# Mutating an antibody Fv against a Rieske domain

The target is a Rieske domain-containing protein from Ignavibacteriota: MKLCRDELLKENEGKRFLIDDIEVALFKVGGEIYALGNICPHQHSALIYEGFIEEGCVICPLHGWKFQLKDGIMPSGNRGLASYQVKVADGDVYVKILKKEMNW

The starting binder is an antibody Fv: VH: QVQLQQSGAELVRAGSSVKMSCKASGYTFTKHAINWVKQRPGQGLEWIGYIFVGAEYTSYNEKFKGKTTLTVDRSSSTAYMQLRSLTSEDAAVYFCARQNVNLEEGRQSFFGSWGQGTTLTVSS VL: DIQMTQTTSSLSASLGDRVTISCRASQDIDNYVNWYQQKPDGTVKLLIYYASKLYSGVPSRFSGSGSGTDYSLTISNLEHEDIATYFCQQIDDEPTTFGGGTKLEIK

Predicted starting complex, target first:
């Protein structure tokens, strides 16, 4: 799904998108674009897009929970944020939203 | 230097509403939450809620839902708290406080700067 | 809601003393405890965060310790300026809650 122009994204800033009721936070860091879930698992605030960027991670601005940009995982290895595939084509940013497969 | 300057003391009739302010300076107003805390005479501190300024995202202590509304004016760097349907139980000192996060270690948060407090008196 | 209990509501000590103020949480709060000082004029300042970390500009005679449900604030070499009420706060879960406070007086 196309979300925005690449040039709309500023370095080290997040943008919030709502895609079929899924809260997505989009970041540009070091020229790379990352897409993460926007809801912090701590107290379920929709504020990850307002997070601080430090050393390849985004930090929730309320209580400081820290998530890796590349995969959404907390450095401790615990469950973190959803991470979505990103594609940039002709200056447009696309994000792929996949439903989880059910495992039996 | 971070400062939170609160509005002056209020004397208000029971049943009416009041709106008090918290003017922030010395930091990026939109990057932090402003918390509000109630202190009744002879009692401890009670958290009311916060507003994260940049997103205007609010969370309230359930006890204060329906009693309070938190808002901000970004152009004046001012946070507001409105209390409605005032009773004698609302007479207290009310503080605003800026919520901080420790970026170096993460998962550490605290109220690093406090306003001086606004005293609310409720008359019958 | 997580209850924070400071069983000692007031405390008298002499200049130069070492005092310890206790705070107990109703459940494990994983060191998400902050300590605040409220001066007699009503001014509130942060002293300690994350159970034991000294906030910038706070004198090193203040220290925090504890884990799990039991936490404490220690003040060494008491000075006149330490006359205040001290509050603990848990910030592990919403609503964030405070202890009832411990009033320190210098005799």
């Amino acid at each position: 799904m196309k979300l925005c122009r690449d040039e709309l994204l500023k370095e080290n800033e997040g943008k919030r998108f709502l895609i079929d009721d899924i809260e997505v936070a989009l970041f540009k860091v070091g020229g790379e674009i990352y897409a993460l879930g926007n809801i912090c698992p701590h107290q379920h605030s929709a504020l990850i897009y307002e997070g601080f960027i430090e050393e390849g991670c985004v930090i929730c601005p309320l209580h400081g929970w820290k998530f890796q940009l590349k995969d959404g995982i907390m450095p401790s290895g615990n469950r973190g944020l959803a991470s979505y595939q990103v594609k940039v084509a002709d200056g447009d940013v696309y994000v792929k939203i996949l439903k989880k497969e059910m495992n039996w | 230097q971070v400062q939170l300057q609160q509005s002056g003391a209020e004397l208000v009739r029971a049943g009416s509403s009041v709106k008090m302010s918290c003017k922030a300076s010395g930091y990026t107003f939109t990057k932090h939450a402003i918390n509000w805390v109630k202190q009744r005479p002879g009692q401890g501190l009670e958290w009311i809620g916060y507003i994260f300024v940049g997103a205007e995202y609010t969370s309230y202590n359930e006890k204060f839902k329906g009693k309070t509304t938190l808002t901000v004016d970004r152009s004046s760097s001012t946070a507001y708290m409105q209390l409605r349907s005032l009773t004698s139980e609302d007479a207290a000192v009310y503080f605003c406080a800026r919520q901080n996060v420790n970026l170096e270690e993460g998962r550490q948060s605290f109220f690093g700067s406090w306003g001086q407090g606004t005293t609310l008196t409720v008359s019958s | 809601d997580i209850q924070m209990t400071q069983t000692t509501s007031s405390l008298s000590a002499s200049l130069g003393d070492r005092v310890t103020i206790s705070c107990r949480a109703s459940q494990d709060i994983d060191n998400y405890v902050n300590w605040y000082q409220q001066k007699p004029d009503g001014t509130v300042k942060l002293l300690i965060y994350y159970a034991s970390k000294l906030y910038s500009g706070v004198p090193s005679r203040f220290s925090g310790s504890g884990s799990g449900t039991d936490y404490s604030l220690t003040i060494s070499n008491l000075e006149h300026e330490d006359i205040a009420t001290y509050f603990c706060q848990q910030i592990d879960d919403e609503p964030t809650t405070f202890g009832g406070g411990t009033k320190l007086e210098i005799k």

The site comprises the target's His42–Leu47 and Pro61–His63 loops, a helical turn bearing Glu50, strand residues including Phe52, Ile59 and Gly64–Lys66, and the Met74–Ser76 loop. Numbering is sequential along each chain, not by an antibody scheme.

All structures are computed, and each effect reflects a model's rating of the interface, not a measurement. Each design is compared with its parent, the best design so far.

## 1. Lysines in CDR-H2

Heavy F52K, A55K and V101Q with light I91T give a large predicted loss. No reliable pose emerges. In the parent, heavy Phe52 rests on target Leu47, Glu50 and Pro61, heavy Val101 on Leu62 and Gly64, and light Ile91 on His63. Polar replacements plausibly suit these largely nonpolar contacts poorly.

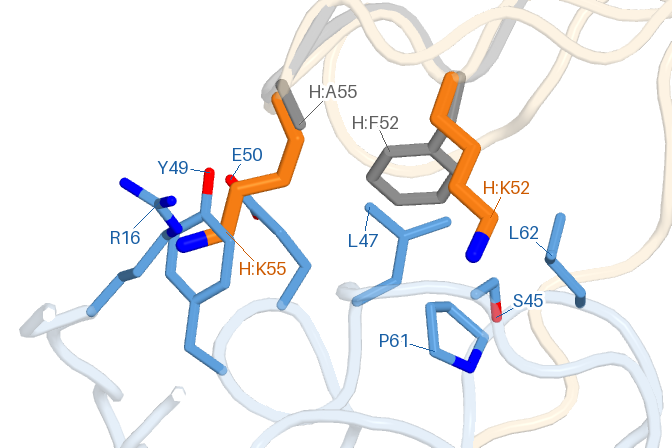
Heavy F52K and A55K overlaid on the parent's pose near target Leu47, Glu50 and Pro61, with old side chains gray, new ones orange and target residues blue. These views use one predicted model apiece and draw its polar contacts as dashes; the discussion ignores those that don't recur across predictions.

## 2. CDR-H3 and CDR-L3

With heavy G106Q and R107K and light D92E and E94N, the modelled interface improves. Heavy Gly106 only grazed target Gly64, whereas glutamine reaches Lys66 and hydrogen-bonds to Ser76, a likely source of the gain. Heavy Lys107 keeps the backbone bond to Gly64 and the packing on Trp65, but loses Met74. Light Glu92 retains the backbone bond to His42, while light Asn94 loosens contact with Gln43. This design becomes the parent.

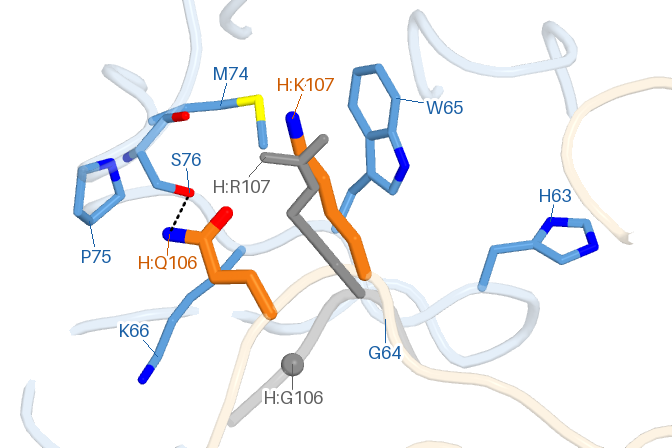
Heavy G106Q and R107K beside target Gly64, Trp65, Lys66 and Ser76.

## 3. The CDR-H2 aromatics

Heavy Y50F, F52L and Y57L make a design far inferior by the score. The original rings cover target Leu62, Pro61, Leu47 and Ser45; the variant has no dependable placement. Leucine remains hydrophobic but lacks a broad, flat face, so shape may matter here.

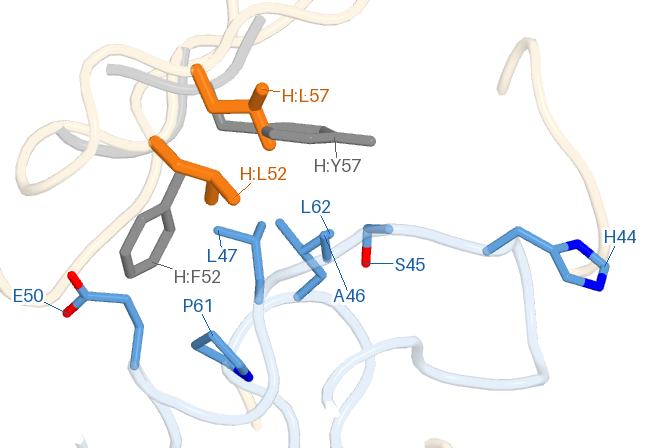
Heavy F52L and Y57L overlaid on the parent's pose near target Ser45, Leu47 and Pro61.

## 4. Heavy 50, 106 and 108

After heavy Y50F, Q106N and Q108L, the Fv is expected to be a much weaker binder. The model cannot place it confidently. Heavy Tyr50, against target Leu62, loses its hydroxyl, and asparagine may be too short to reach Lys66 and Ser76. Heavy Gln108 only brushed His63. Y50F recurs from design 3, making it suspect without isolating it.

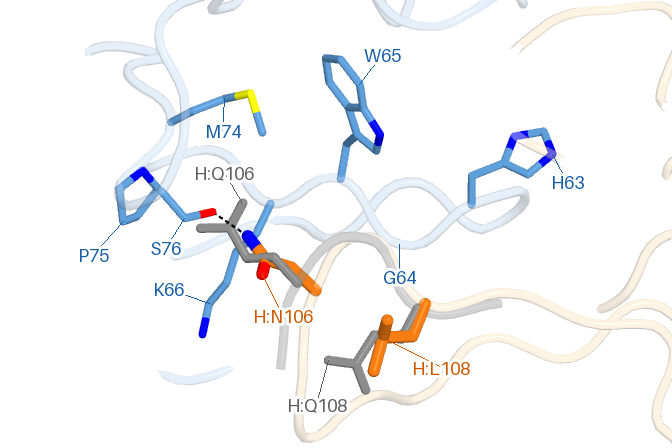
Heavy Q106N and Q108L near target His63, Lys66 and Ser76.

## 5. Heavy 50 and the light chain

The modelled interface deteriorates with heavy Y50P and light Y32S and N94D. Proline gives up the tyrosine's contact with target Leu62, and heavy Val101 loses that leucine too. Light Ser32 drops a marginal contact with Trp65. Light Asp94 settles against Gln43 and heavy Gln106 bonds to the Lys66 backbone, but uncovering Leu62 appears to cost more.

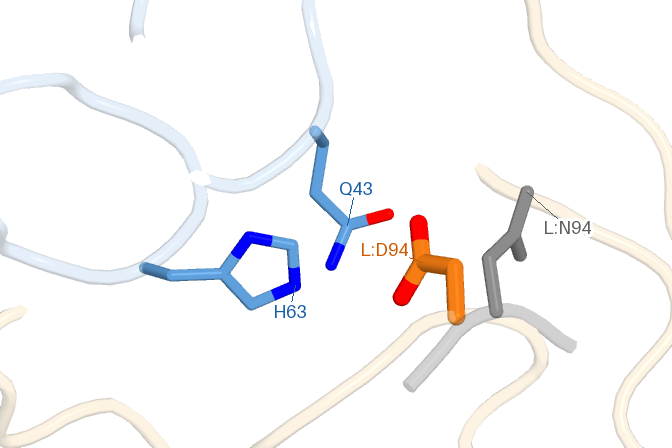
Light N94D beside target Gln43 and His63.

## 6. Heavy 52, 106 and 107

Heavy F52Y, Q106G and K107D bring a large predicted loss. The pose becomes uncertain. A hydroxyl is added to the ring facing target Leu47 and Pro61, the side chain reaching Lys66 disappears, and a short acid replaces the lysine along Trp65. Glycine was tolerated in the starting design, which casts more suspicion on the other two.

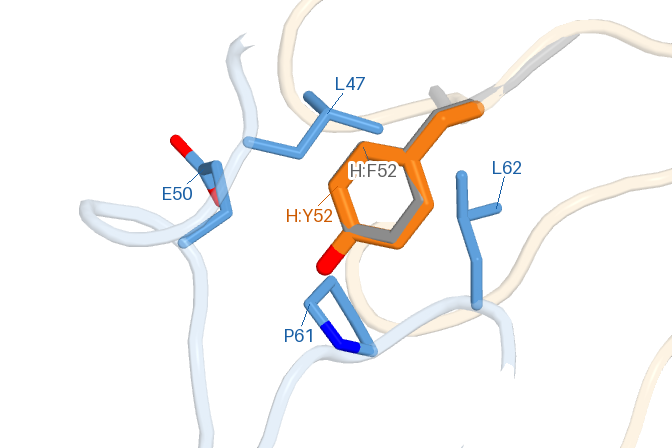
Heavy F52Y among target Leu47, Glu50, Pro61 and Leu62.

## 7. Heavy 101 and 109

Combining heavy V101F and S109L is expected to give a far weaker binder. No trustworthy pose remains. Heavy Val101 nestles against target Phe52 and Pro61–Gly64, where a ring may not fit. Heavy Ser109 touches His63 and hydrogen-bonds to the Leu62 backbone, which a leucine side chain cannot do.

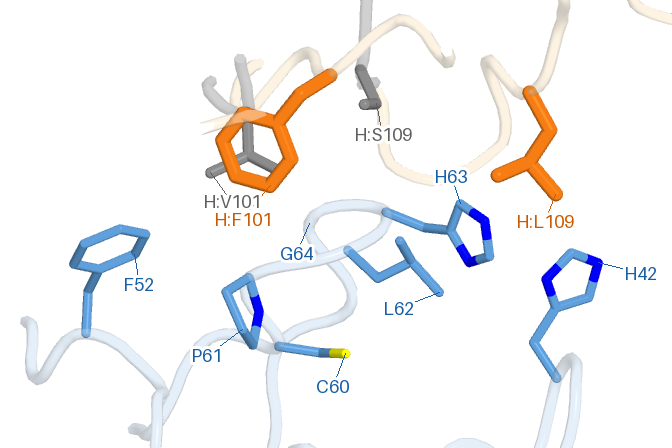
Heavy V101F and S109L around target Phe52 and Pro61–Gly64.

## 8. Heavy 55, 103 and 107

The design carrying heavy A55Y, L103M and K107L is markedly inferior by the score. Its placement is unresolved. Tyrosine might crowd target Leu47, Tyr49 and Glu50, which alanine just reaches. The other mutations reshape the packing on Phe52 and Ile59 and on Trp65, but the parent's contacts identify no single cause.

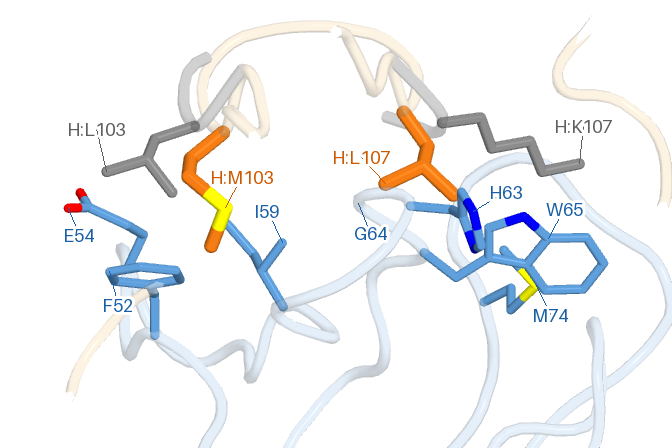
Heavy L103M and K107L overlaid on the parent's pose near target Phe52, Ile59 and Trp65.

## 9. Heavy 101 and light 93

Heavy V101I with light D93H yields a predicted gain. Isoleucine, β-branched like valine, meets the same target residues, Phe52 and Pro61–Gly64. Light His93 skims Gln43 as aspartate did. Neighbouring light Glu92 gains a hydrogen bond to His42, so the benefit may be indirect. Both mutations pass into the new parent.

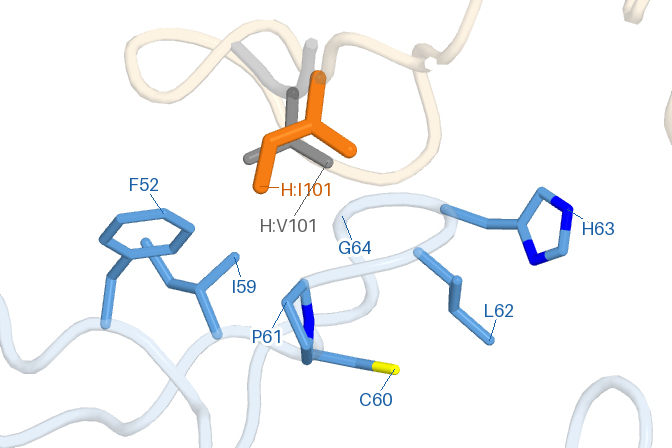
Heavy V101I against target Phe52 and Pro61–Gly64.

## 10. Heavy 57, 101 and 108

Under heavy Y57N, I101V and Q108L, the modelled interface deteriorates. Heavy Tyr57 spanned target Ser45–Leu47 and bonded to the Ala46 backbone; asparagine keeps only Leu47. Heavy Leu108 loses a backbone bond that Gln108 makes with His63 in this parent. Valine preserves isoleucine's contacts, so the other mutations are likelier causes.

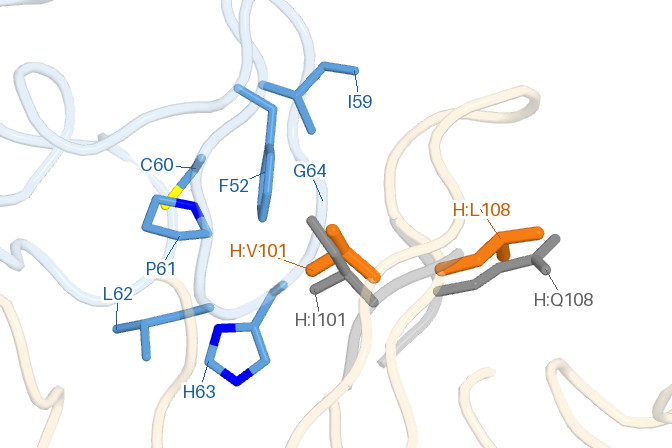
Heavy I101V and Q108L near target Phe52, Leu62 and His63.

## 11. Heavy 55 and 109

A large predicted loss follows heavy A55R and S109N. The model finds no convincing arrangement. Heavy Ala55 now sits against target Glu50, where arginine offers a complementary charge but may lack room. Asparagine can hydrogen-bond, yet may not reproduce serine's compact fit against Leu62 and His63.

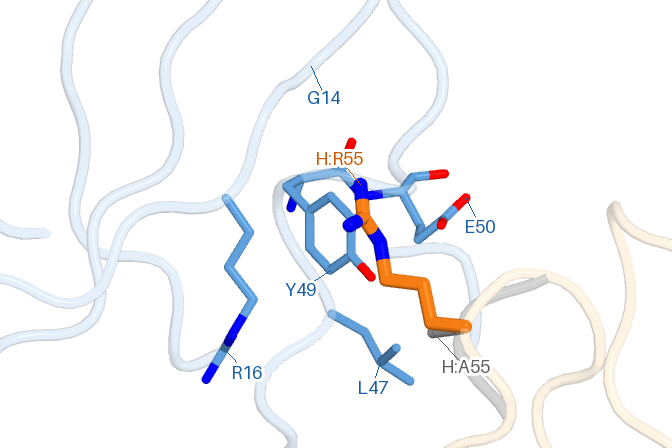
Heavy A55R overlaid on the parent's pose near target Arg16, Tyr49 and Glu50.

## 12. Heavy 57 and 107 and light 91

Heavy Y57L and K107T with light I91S prove far inferior by the score. Heavy Leu57 retains only target Leu47, and light Ser91 scarcely reaches His63, which isoleucine covered. Heavy Thr107 keeps Gly64 and Trp65 and adds a backbone bond to His63, but loses the parent's Met74 contact. The heavy Ala55–Glu50 contact and a light Glu92–His42 bond also vanish, suggesting that smaller side chains loosen the interface broadly.

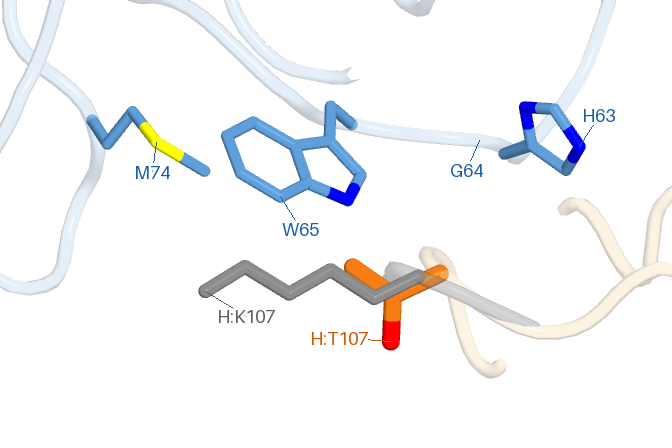
Heavy K107T beside target His63, Gly64, Trp65 and Met74.

## 13. Heavy 57 and 106

With heavy Y57I and Q106Y, the Fv is expected to be a weaker binder. Isoleucine holds target Ala46 and Leu47 but forfeits Ser45 and the hydrogen bond. Heavy Tyr106 leaves Lys66 and merely grazes Met74 and Ser76, so its bulk apparently adds little useful packing.

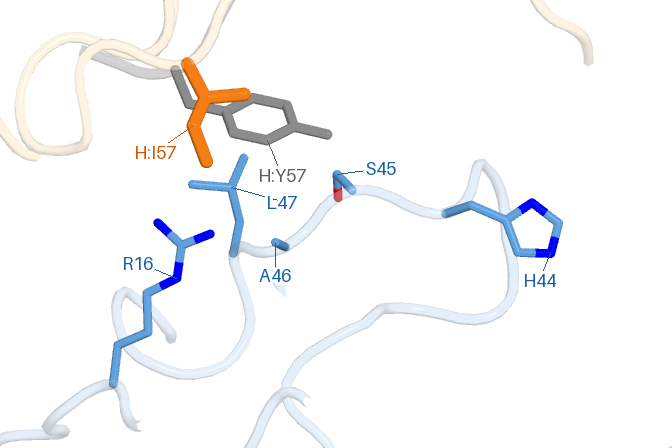
Heavy Y57I next to target Ser45, Ala46 and Leu47.

## 14. CDR-H2 and CDR-H3

Heavy G54N, Y57E, I101V and L103Y produce a predicted loss. Heavy Asn54 gains a hydrogen bond to target Glu50, and heavy Gln99 now packs against Leu62. Heavy Glu57 preserves the Ala46 bond and Leu47 contact but sheds packing on Ser45 and Ala46. Heavy Tyr103 meets Phe52 and Ile59 as leucine did, while heavy Val101 loses Phe52. Hydrogen bonds seemingly cannot replace the lost packing.

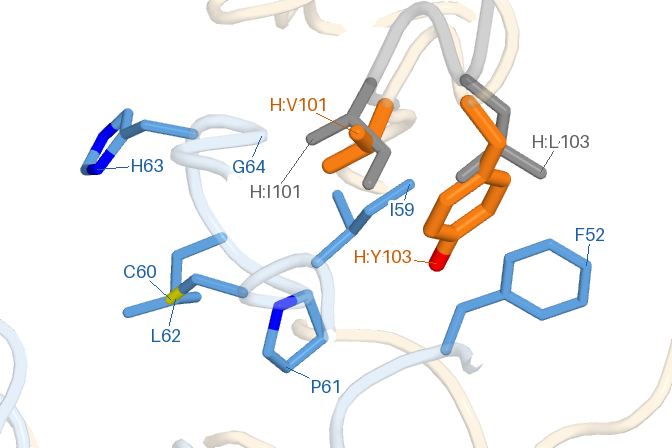
Heavy I101V and L103Y near target Phe52, Ile59 and Pro61.

## 15. Heavy 50 and 109

The modelled interface deteriorates sharply with heavy Y50W and S109R. No credible pose is obtained. Both original residues contact target Leu62, one by packing and one through a hydrogen bond, and larger replacements may overcrowd that loop.

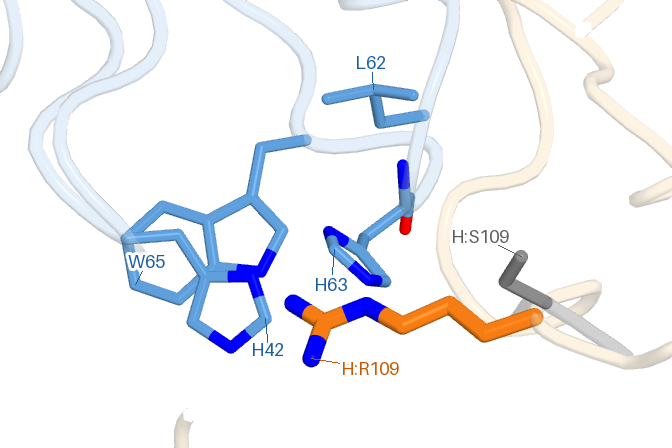
Heavy S109R overlaid on the parent's pose near target His42, Leu62 and His63.

## 16. Heavy 101 and light 32 and 91

Heavy I101V with light Y32V and I91L is superior by the score. Valine keeps target Phe52 and Pro61–Gly64, light Leu91 takes over the packing on His63, and light residue 32 makes no persistent contact before or after. These unchanged contacts do not explain the gain. All three mutations are kept.

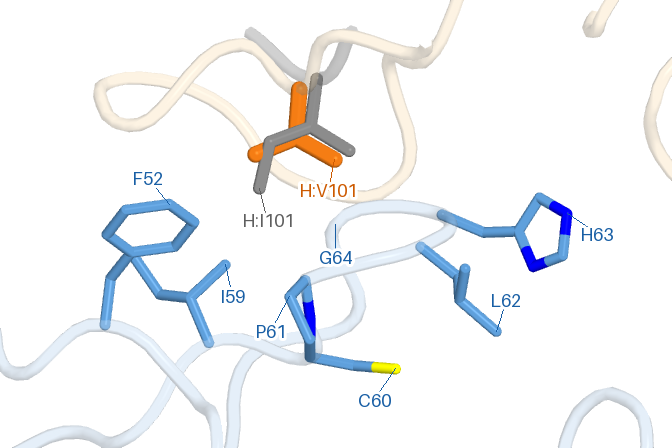
Heavy I101V against target Phe52, Pro61, Leu62 and His63.

## What the predictions favor

Design 16 is the best overall, far superior to the start by the score, with a moderately confident predicted interface. It carries heavy G106Q and R107K and light Y32V, I91L, D92E, D93H and E94N.

Its sequence is: VH: QVQLQQSGAELVRAGSSVKMSCKASGYTFTKHAINWVKQRPGQGLEWIGYIFVGAEYTSYNEKFKGKTTLTVDRSSSTAYMQLRSLTSEDAAVYFCARQNVNLEEQKQSFFGSWGQGTTLTVSS VL: DIQMTQTTSSLSASLGDRVTISCRASQDIDNVVNWYQQKPDGTVKLLIYYASKLYSGVPSRFSGSGSGTDYSLTISNLEHEDIATYFCQQLEHNPTTFGGGTKLEIK

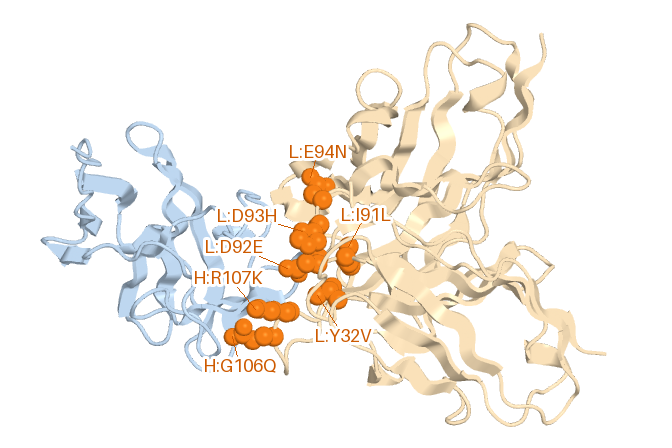
The final complex, with the target pale blue, the binder pale orange and side chains differing from the start as orange spheres.

Because mutations always came in groups, preferences at individual positions are inferences. The predictions favor a close fit around target Pro61–Gly64: tyrosine at heavy 50, valine or isoleucine at heavy 101, and leucine or isoleucine at light 91, with heavy Gln99 and the small Ser109 bonding to the Leu62 backbone.

Around this core, they favor heavy Phe52 and Tyr57 over target Leu47, a small residue at heavy 55, and heavy Leu103 against Phe52 and Ile59. Long, flexible side chains suit heavy 106 and 107, with glutamine reaching target Lys66 and lysine lying along Trp65 while its backbone pairs with Gly64. Light Glu92 supplies hydrogen bonds to target His42 and Gln43.

The changes to avoid, on these predictions, are replacing the CDR-H2 aromatics, enlarging heavy 55 or 109, placing a ring at heavy 101, and putting a small polar residue at light 91.